The target is the BolA protein from Chytridiomycetes.

Target sequence: MPGPMYSRIEEKLRTALQPTTLEIVDDSAKHKGHAAMRGVTGGETHFRVTAVSPKFEGKPAVQRHKLVYEILDQELKNGLHALSITAKTPAEYQKLQGS

Starting nanobody, numbered sequentially along the chain: EVQLVESGGGLVQPGGSLRLSCVGSGRNPGIYMAGWYRQAPGQEPEFLARILEGDFPLYADSVKGRFTISRDLAKSTVYLQMDYLKPEDTAVYYCNAVGALTFEEAWGQGTQVTVSS

Backbone model:
Amino acid sequence: MPGPMYSRIEEKLRTALQPTTLEIVDDSAKHKGHAAMRGVTGGETHFRVTAVSPKFEGKPAVQRHKLVYEILDQELKNGLHALSITAKTPAEYQKLQGS
Amino acid sequence: EVQLVESGGGLVQPGGSLRLSCVGSGRNPGIYMAGWYRQAPGQEPEFLARILEGDFPLYADSVKGRFTISRDLAKSTVYLQMDYLKPEDTAVYYCNAVGALTFEEAWGQGTQVTVSS
């Protein structure tokens, strides 16, 4: 079962973006070494997200990333340390999948 | 791998200002995201600020309006400008950063800030 941060990210992104594809990777295991911060992080701190949504149509990449950051504002303040975002429209994503 | 070094801490009177720096170095020092945290003795560590891709800043409510995060990507440096400092801002301040290529997080060693008359 995915952890609580994963579940929050998934729920918020599905609700706000209604994505046609959503891939979420918890990459946190590589980054648990800093002693002063062990108690703060809670174990789920690094995520890579691919979101494919028609809500990104007409938006340049900076605006798409900003939208995701606004959706996840509370998470970015409360334990989500690193978030890598791939934000595509369905048309852009289909071009990447096929020729 | 990104290595981080904090500087700029010290003793300052209430109402004063300090500017903290966090310099990335080492193999492939690109910075993708960076943040500042602090920890006072006997307290849980506290998020202060984060600068996201596109220079989008986030602040904790406790420091909004007094602290400003910024960065200079050419110098691999992240700054925290702290104005109107109060005794409750006394803590060890830590930066963290995530590398652009490997998504690896690094943390600095911490720098002490003491606000006292």

All structures and binding effects described here are computed predictions, not measurements.

Is the F103Y variant predicted to hold onto the target as well as the starting design? The binder's F103, in CDR3, lies against target D27, H46, F47, R48 and A82 through S84, and its backbone hydrogen-bonds to H31. No, it holds on less well, and no reliable pose emerges. Tyrosine adds only a hydroxyl, so this site may have trouble accommodating a polar group at the ring's tip.

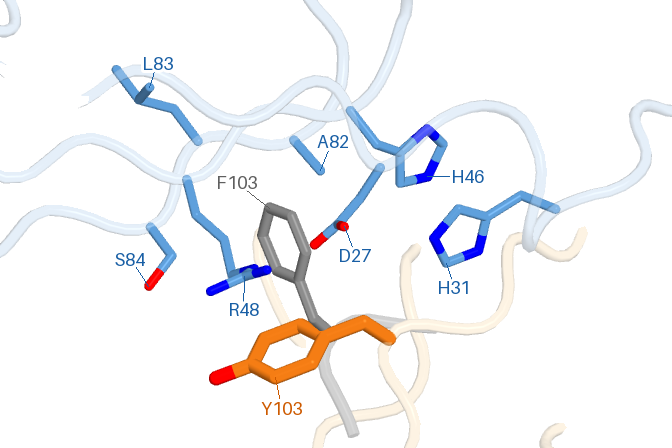
F103Y near target H46, R48 and A82, with the old side chain gray, the new one orange and target residues blue. Each close-up shows one of several predicted models, with close polar atoms joined by dashes; the discussion ignores those that don't recur across predictions.

If M33I+N96L+E105S were built, would it be expected to beat the starting design? Binder M33, in CDR1, rests on target Y69, A82 and L83. In CDR3, N96 grazes target H81, while E105 contacts H31, H46 and H81, hydrogen-bonding to H81 and, through its backbone, to H31. Probably not; it would fall short. Its placement is uncertain, and the blame cannot be assigned to any one mutation.

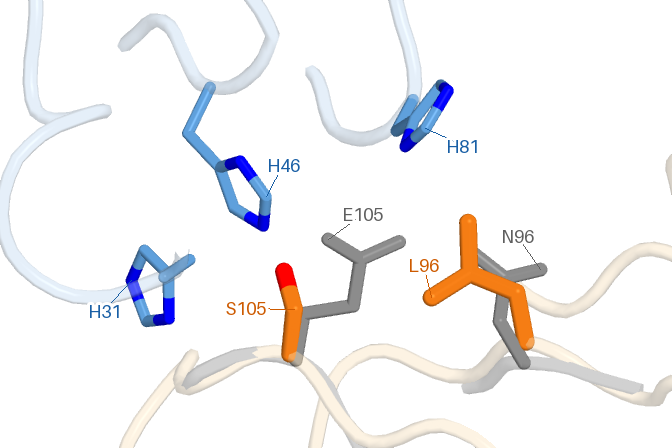
E105S and N96L, overlaid on the earlier pose, near target H31, H46 and H81.

Does E105R, which replaces that same histidine-flanked glutamate, retain, exceed or fall short of the starting design's predicted binding? It falls short, with no dependable pose. Arginine reverses the charge and cannot accept a hydrogen bond as a carboxylate does, which probably suits target H81 poorly.

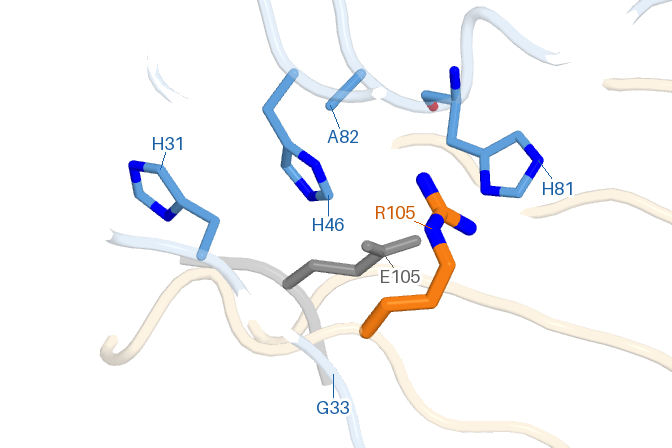
E105R beside target H31, H46 and H81.

Would E105Y, an aromatic ring in place of the glutamate bonded to target H81, count as affinity-maturing? No, it erodes predicted affinity, and the complex cannot be modelled with confidence. Tyrosine can stack with histidines and form hydrogen bonds, but here it seems a poor substitute for a flexible acid.

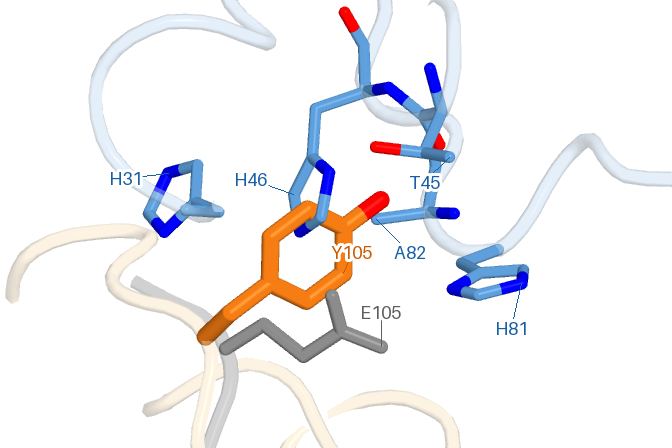
E105Y, overlaid on the earlier pose, near target H31, H46 and H81.

Suppose a colleague asks you to check L58F, which changes a CDR2 leucine resting on target L76: is it predicted to be the better binder? No, it is poorer than the starting design, and its position on the target is unclear. Both side chains are hydrophobic, so the trouble may be shape, with a flat ring fitting less well against this helix.

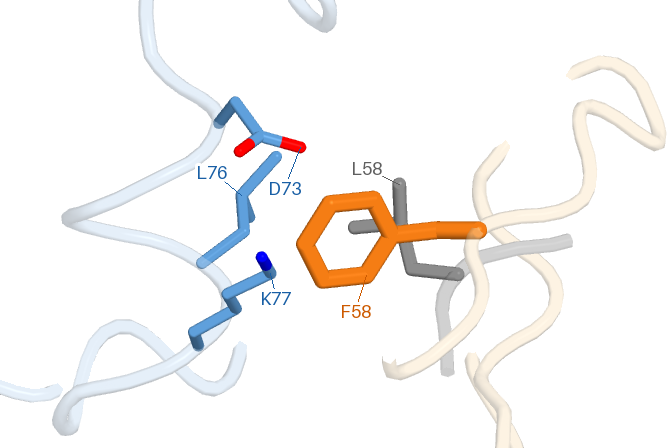
L58F beside target D73, L76 and K77.

Does R50Q keep the modelled grip on the target? Binder R50, in CDR2, lies against target H81 and hydrogen-bonds to the backbone of L76 and H81. No, it holds on less well and lacks a convincing pose. Glutamine is shorter and uncharged, and probably cannot reproduce arginine's bonds to backbone carbonyls.

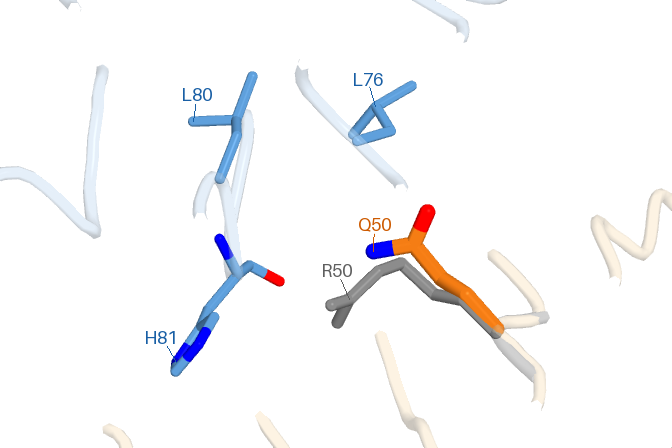
R50Q, overlaid on the earlier pose, near target L76, L80 and H81.

Would R50T, with a small hydroxyl-bearing residue replacing that arginine beside target L76 and H81, be expected to beat the starting design? Probably not; it would fall short. No trustworthy pose is found, and threonine is likely too short to reach the target's backbone.

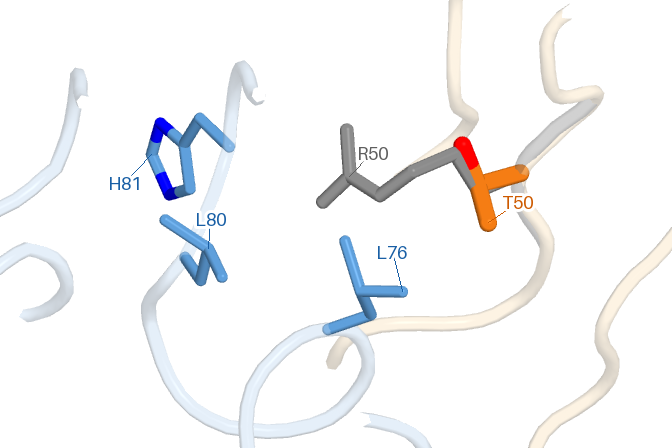
R50T, overlaid on the earlier pose, near target L76, L80 and H81.

Does R50W+L52E+F103M retain, exceed or fall short of the starting design's computed binding? Besides the backbone-binding R50 and the ring of F103 on the target's strands, it replaces CDR2's L52, which sits on target Y69 and L76. It falls short, without a settled pose. Losing the arginine, putting a charge on a hydrophobic patch or removing the ring could each contribute.

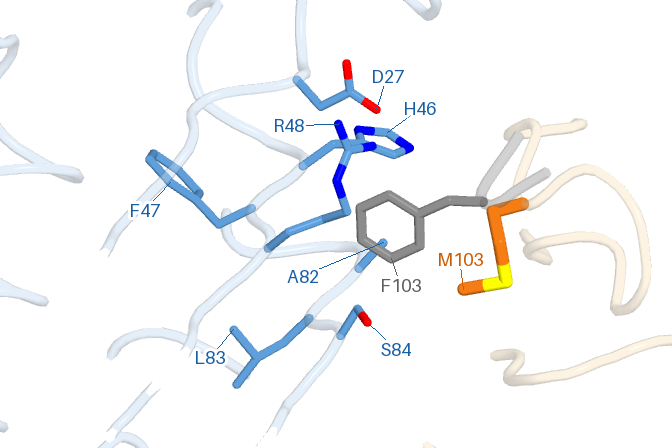
F103M, overlaid on the earlier pose, near target H46, F47, R48 and A82.

Would E105A, which trims the glutamate among target H31, H46 and H81 to a methyl group, mature affinity? No, predicted affinity drops, and the pose is again uncertain. Alanine is unlikely to crowd anything, so the glutamate itself appears to contribute, plausibly through its bond to H81. The starting design remains the best design so far.

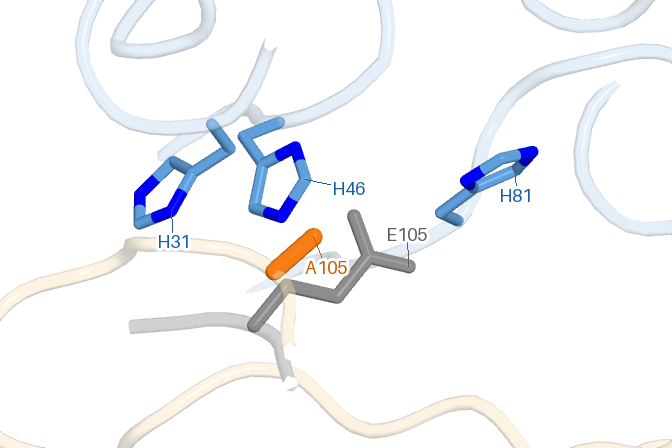
E105A, overlaid on the earlier pose, near target H31, H46 and H81.

Is Y32F predicted to be a better binder than the best design so far? Binder Y32, in CDR1, only brushes target Y69, L83, S84 and I85. Yes, it is the better binder, and the mutation is carried forward. F32 settles onto target L83 and S84, and the binder's W107 gains contact with target V40. Shedding the hydroxyl probably lets the ring sit closer to the strand.

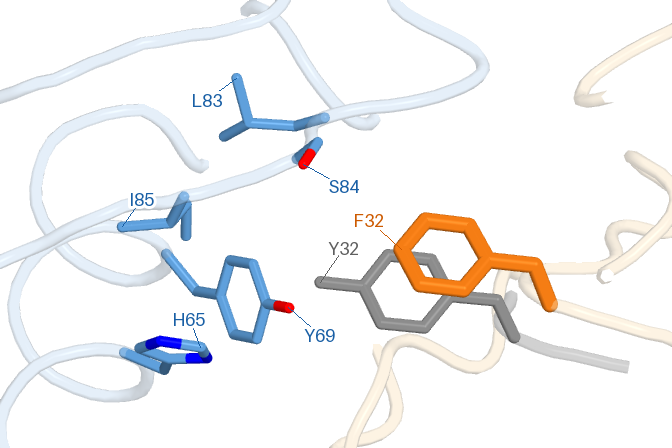
Y32F near target Y69, L83, S84 and I85.

With F32 in place, is the M33S variant predicted to hold on just as well? The binder's methionine covers target Y69, A82 and L83. No, it holds on less well. S33 hydrogen-bonds to the backbone of target H81, binder R50 shifts its backbone bond from L76 to H81, and binder E105 stops packing against H81. The new polar contact apparently cannot repay the lost hydrophobic cover.

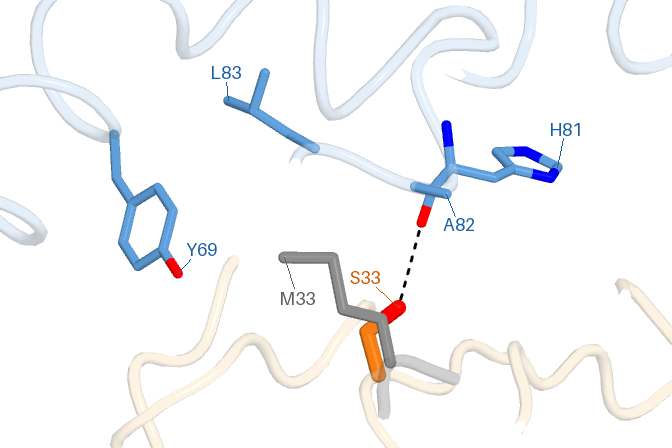
M33S near target Y69, H81, A82 and L83.

If F32D+R50Y+N96Y were made, would it be expected to beat the best design so far? Binder F32 rests on target L83 and S84, R50 bonds to the L76 backbone and leans on H81, and N96 skims H81. Probably not; it would fall far short, with no reliable pose. An acid beside L83 and the missing arginine are both plausible causes, though this variant cannot separate them.

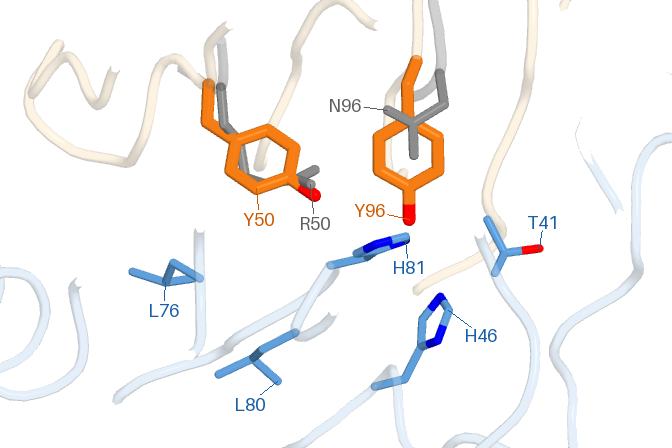
R50Y and N96Y near target H46, L76 and H81.

Does L52F, which enlarges the leucine lying on target Y69 and L76, retain, exceed or fall short of the predicted binding of the best design so far? It falls far short, and its placement is doubtful. The space against this helix may fit leucine too closely to admit a rigid ring.

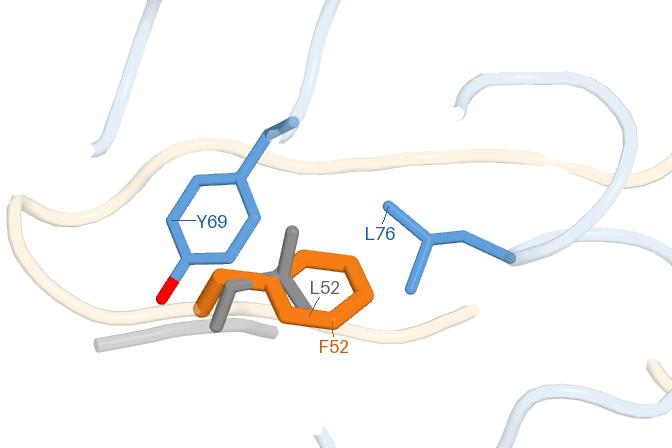
L52F beside target Y69 and L76.

Would G54F+T102S+E104D be considered affinity-maturing? Binder G54, in CDR2, and T102, in CDR3, have no lasting contact with the target, and E104 just grazes target H31. Yes, predicted affinity rises greatly, and all three mutations are kept. F54 lies on target A61, V62 and H65, and binder E53 now packs against H65 as well. S102 still has no stable contact, and D104 only brushes target H46. The newly covered helical surface is the likeliest explanation, although no mutation is tested alone.

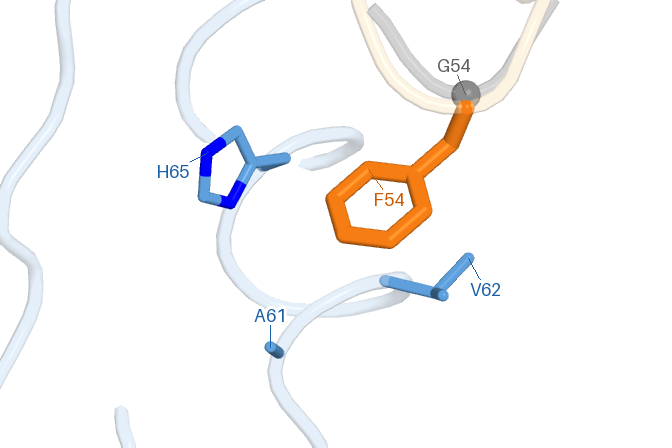
G54F beside target A61, V62 and H65.

If you were asked to review F103W, would you expect a better binder than this new design? Binder F103 currently touches target D27, H46, F47, R48, A82 and S84. Yes, it is predicted to be better, and it becomes the best design so far. W103 gives up D27 but keeps the rest, packs on H31 and forms backbone hydrogen bonds with H31 and H46. Elsewhere, binder Y59 gains a backbone bond to target K77 and V98 meets H81, while M33 loses Y69. The broader ring probably fills the site more fully, suggesting that tyrosine's problem was its hydroxyl rather than its size.

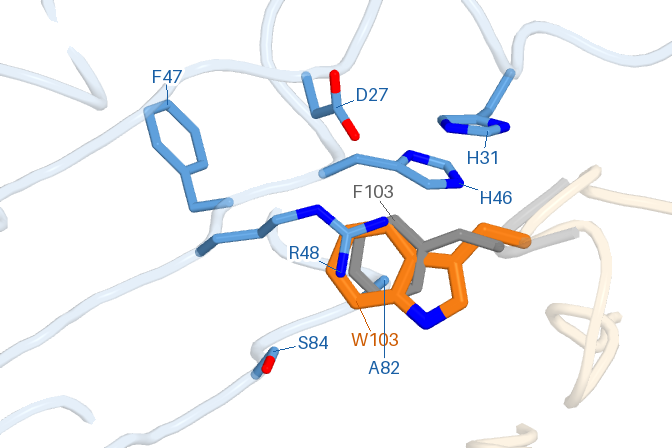
F103W among target H31, H46, F47, R48, A82 and S84.

On this background, does R50Y alone preserve the modelled hold? The arginine still bonds to the backbone of target L76 and rests on H81. No, it holds on far less well, with no credible pose. Like glutamine and threonine, tyrosine presumably cannot match arginine's combination of reach, positive charge and hydrogen-bond donors.

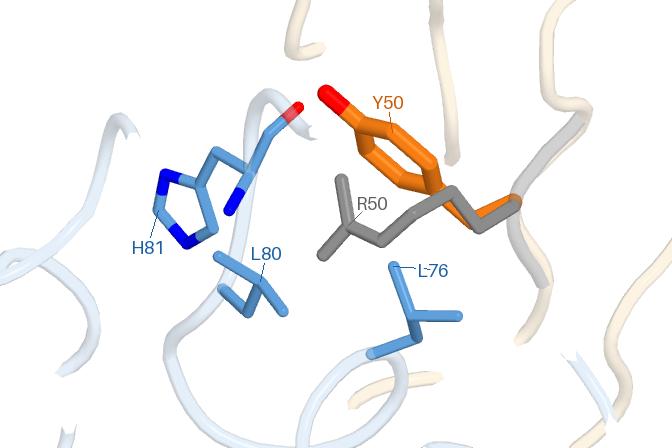
R50Y, overlaid on the earlier pose, near target L76, L80 and H81.

Would F54R+L58P+E105P be expected to outdo the best design so far? Binder F54 covers target A61, V62 and H65, L58 touches L76 and K77, and E105 bonds to H81. Probably not; it would fall far short, and it cannot be placed with confidence. Three contacting side chains change at once and the prolines may distort the backbone, so the cause stays unresolved.

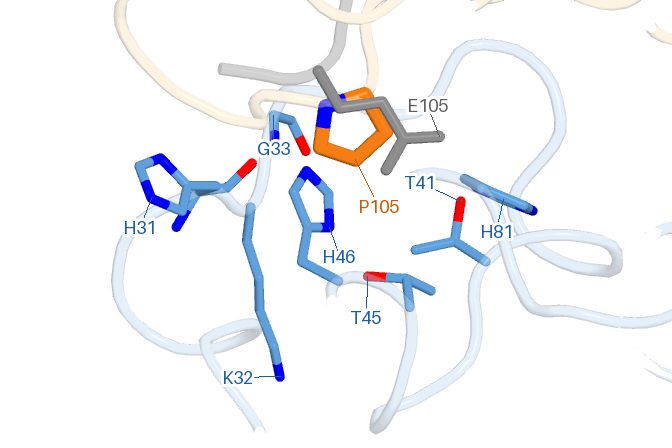
E105P, overlaid on the earlier pose, near target H31, H46 and H81.

Does P29A, at a CDR1 position with no consistent target contact, retain, exceed or fall short of the predicted binding of the best design so far? It roughly retains it, and the mutation is not adopted. A29 also stays clear of the target, which probably explains the tolerance. Binder F32 picks up target A82, while W103 loses its backbone bond to H31.

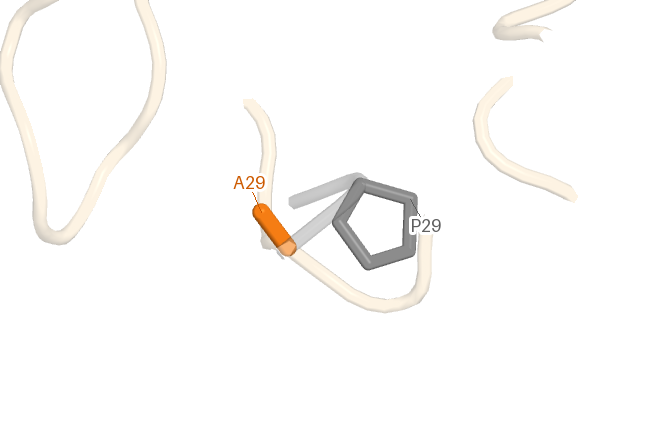
P29A, with no target residue close enough to be drawn.

Would F32Y+M33H+F54G count as affinity-maturing? Binder F32 sits on target L83 and S84, M33 on A82 and L83, and F54 on A61, V62 and H65. No, it sharply erodes predicted affinity. H33 keeps the methionine's partners, but Y32 only skims the strand and G54 leaves its patch uncovered. Binder E53 also stops packing on target H65, and V98 loses H46 and H81. The result fits a role for both phenylalanines, though the histidine's share is unknown.

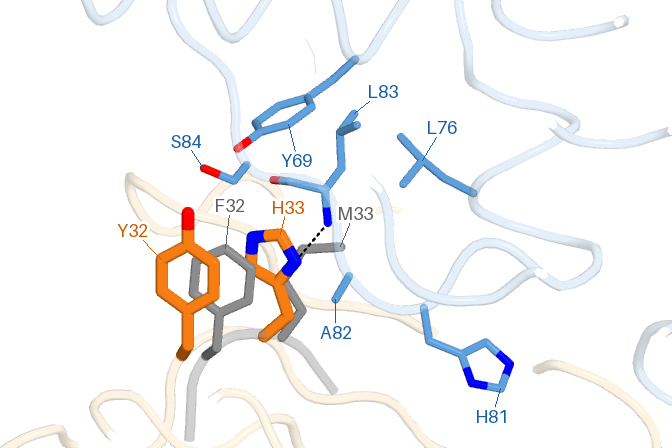
M33H and F32Y near target Y69, A82, L83 and S84.

The best design overall is Y32F+G54F+T102S+F103W+E104D, which has a confidently modelled interface and is predicted to bind far better than the starting nanobody.

Final sequence: EVQLVESGGGLVQPGGSLRLSCVGSGRNPGIFMAGWYRQAPGQEPEFLARILEFDFPLYADSVKGRFTISRDLAKSTVYLQMDYLKPEDTAVYYCNAVGALSWDEAWGQGTQVTVSS

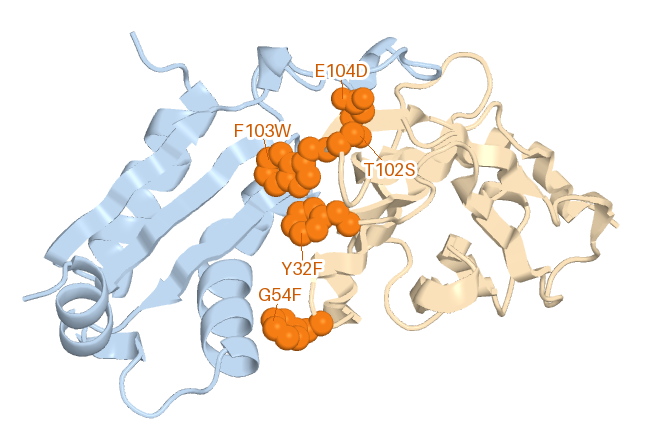
The final complex, with the target pale blue, the binder pale orange and side chains that differ from the start as orange spheres.

What, then, does this target want? The predictions favor aromatic rings without hydroxyls: tryptophan at binder position 103 against target H46, F47 and R48, and phenylalanine at 32 against L83 and S84. They also favor phenylalanine at 54 over target A61, V62 and H65, though it was only tested alongside other mutations. Binder M33 is best kept as hydrophobic cover for target A82 and L83, and L52 and L58 as leucines against the helix bearing L76.

Two charged binder residues appear to anchor this packing: R50, bonded to the backbone of target L76, and E105, bonded to H81. The predictions argue against replacing either, and against tyrosine at 32 or 103, serine at 33, and phenylalanine at 52 or 58.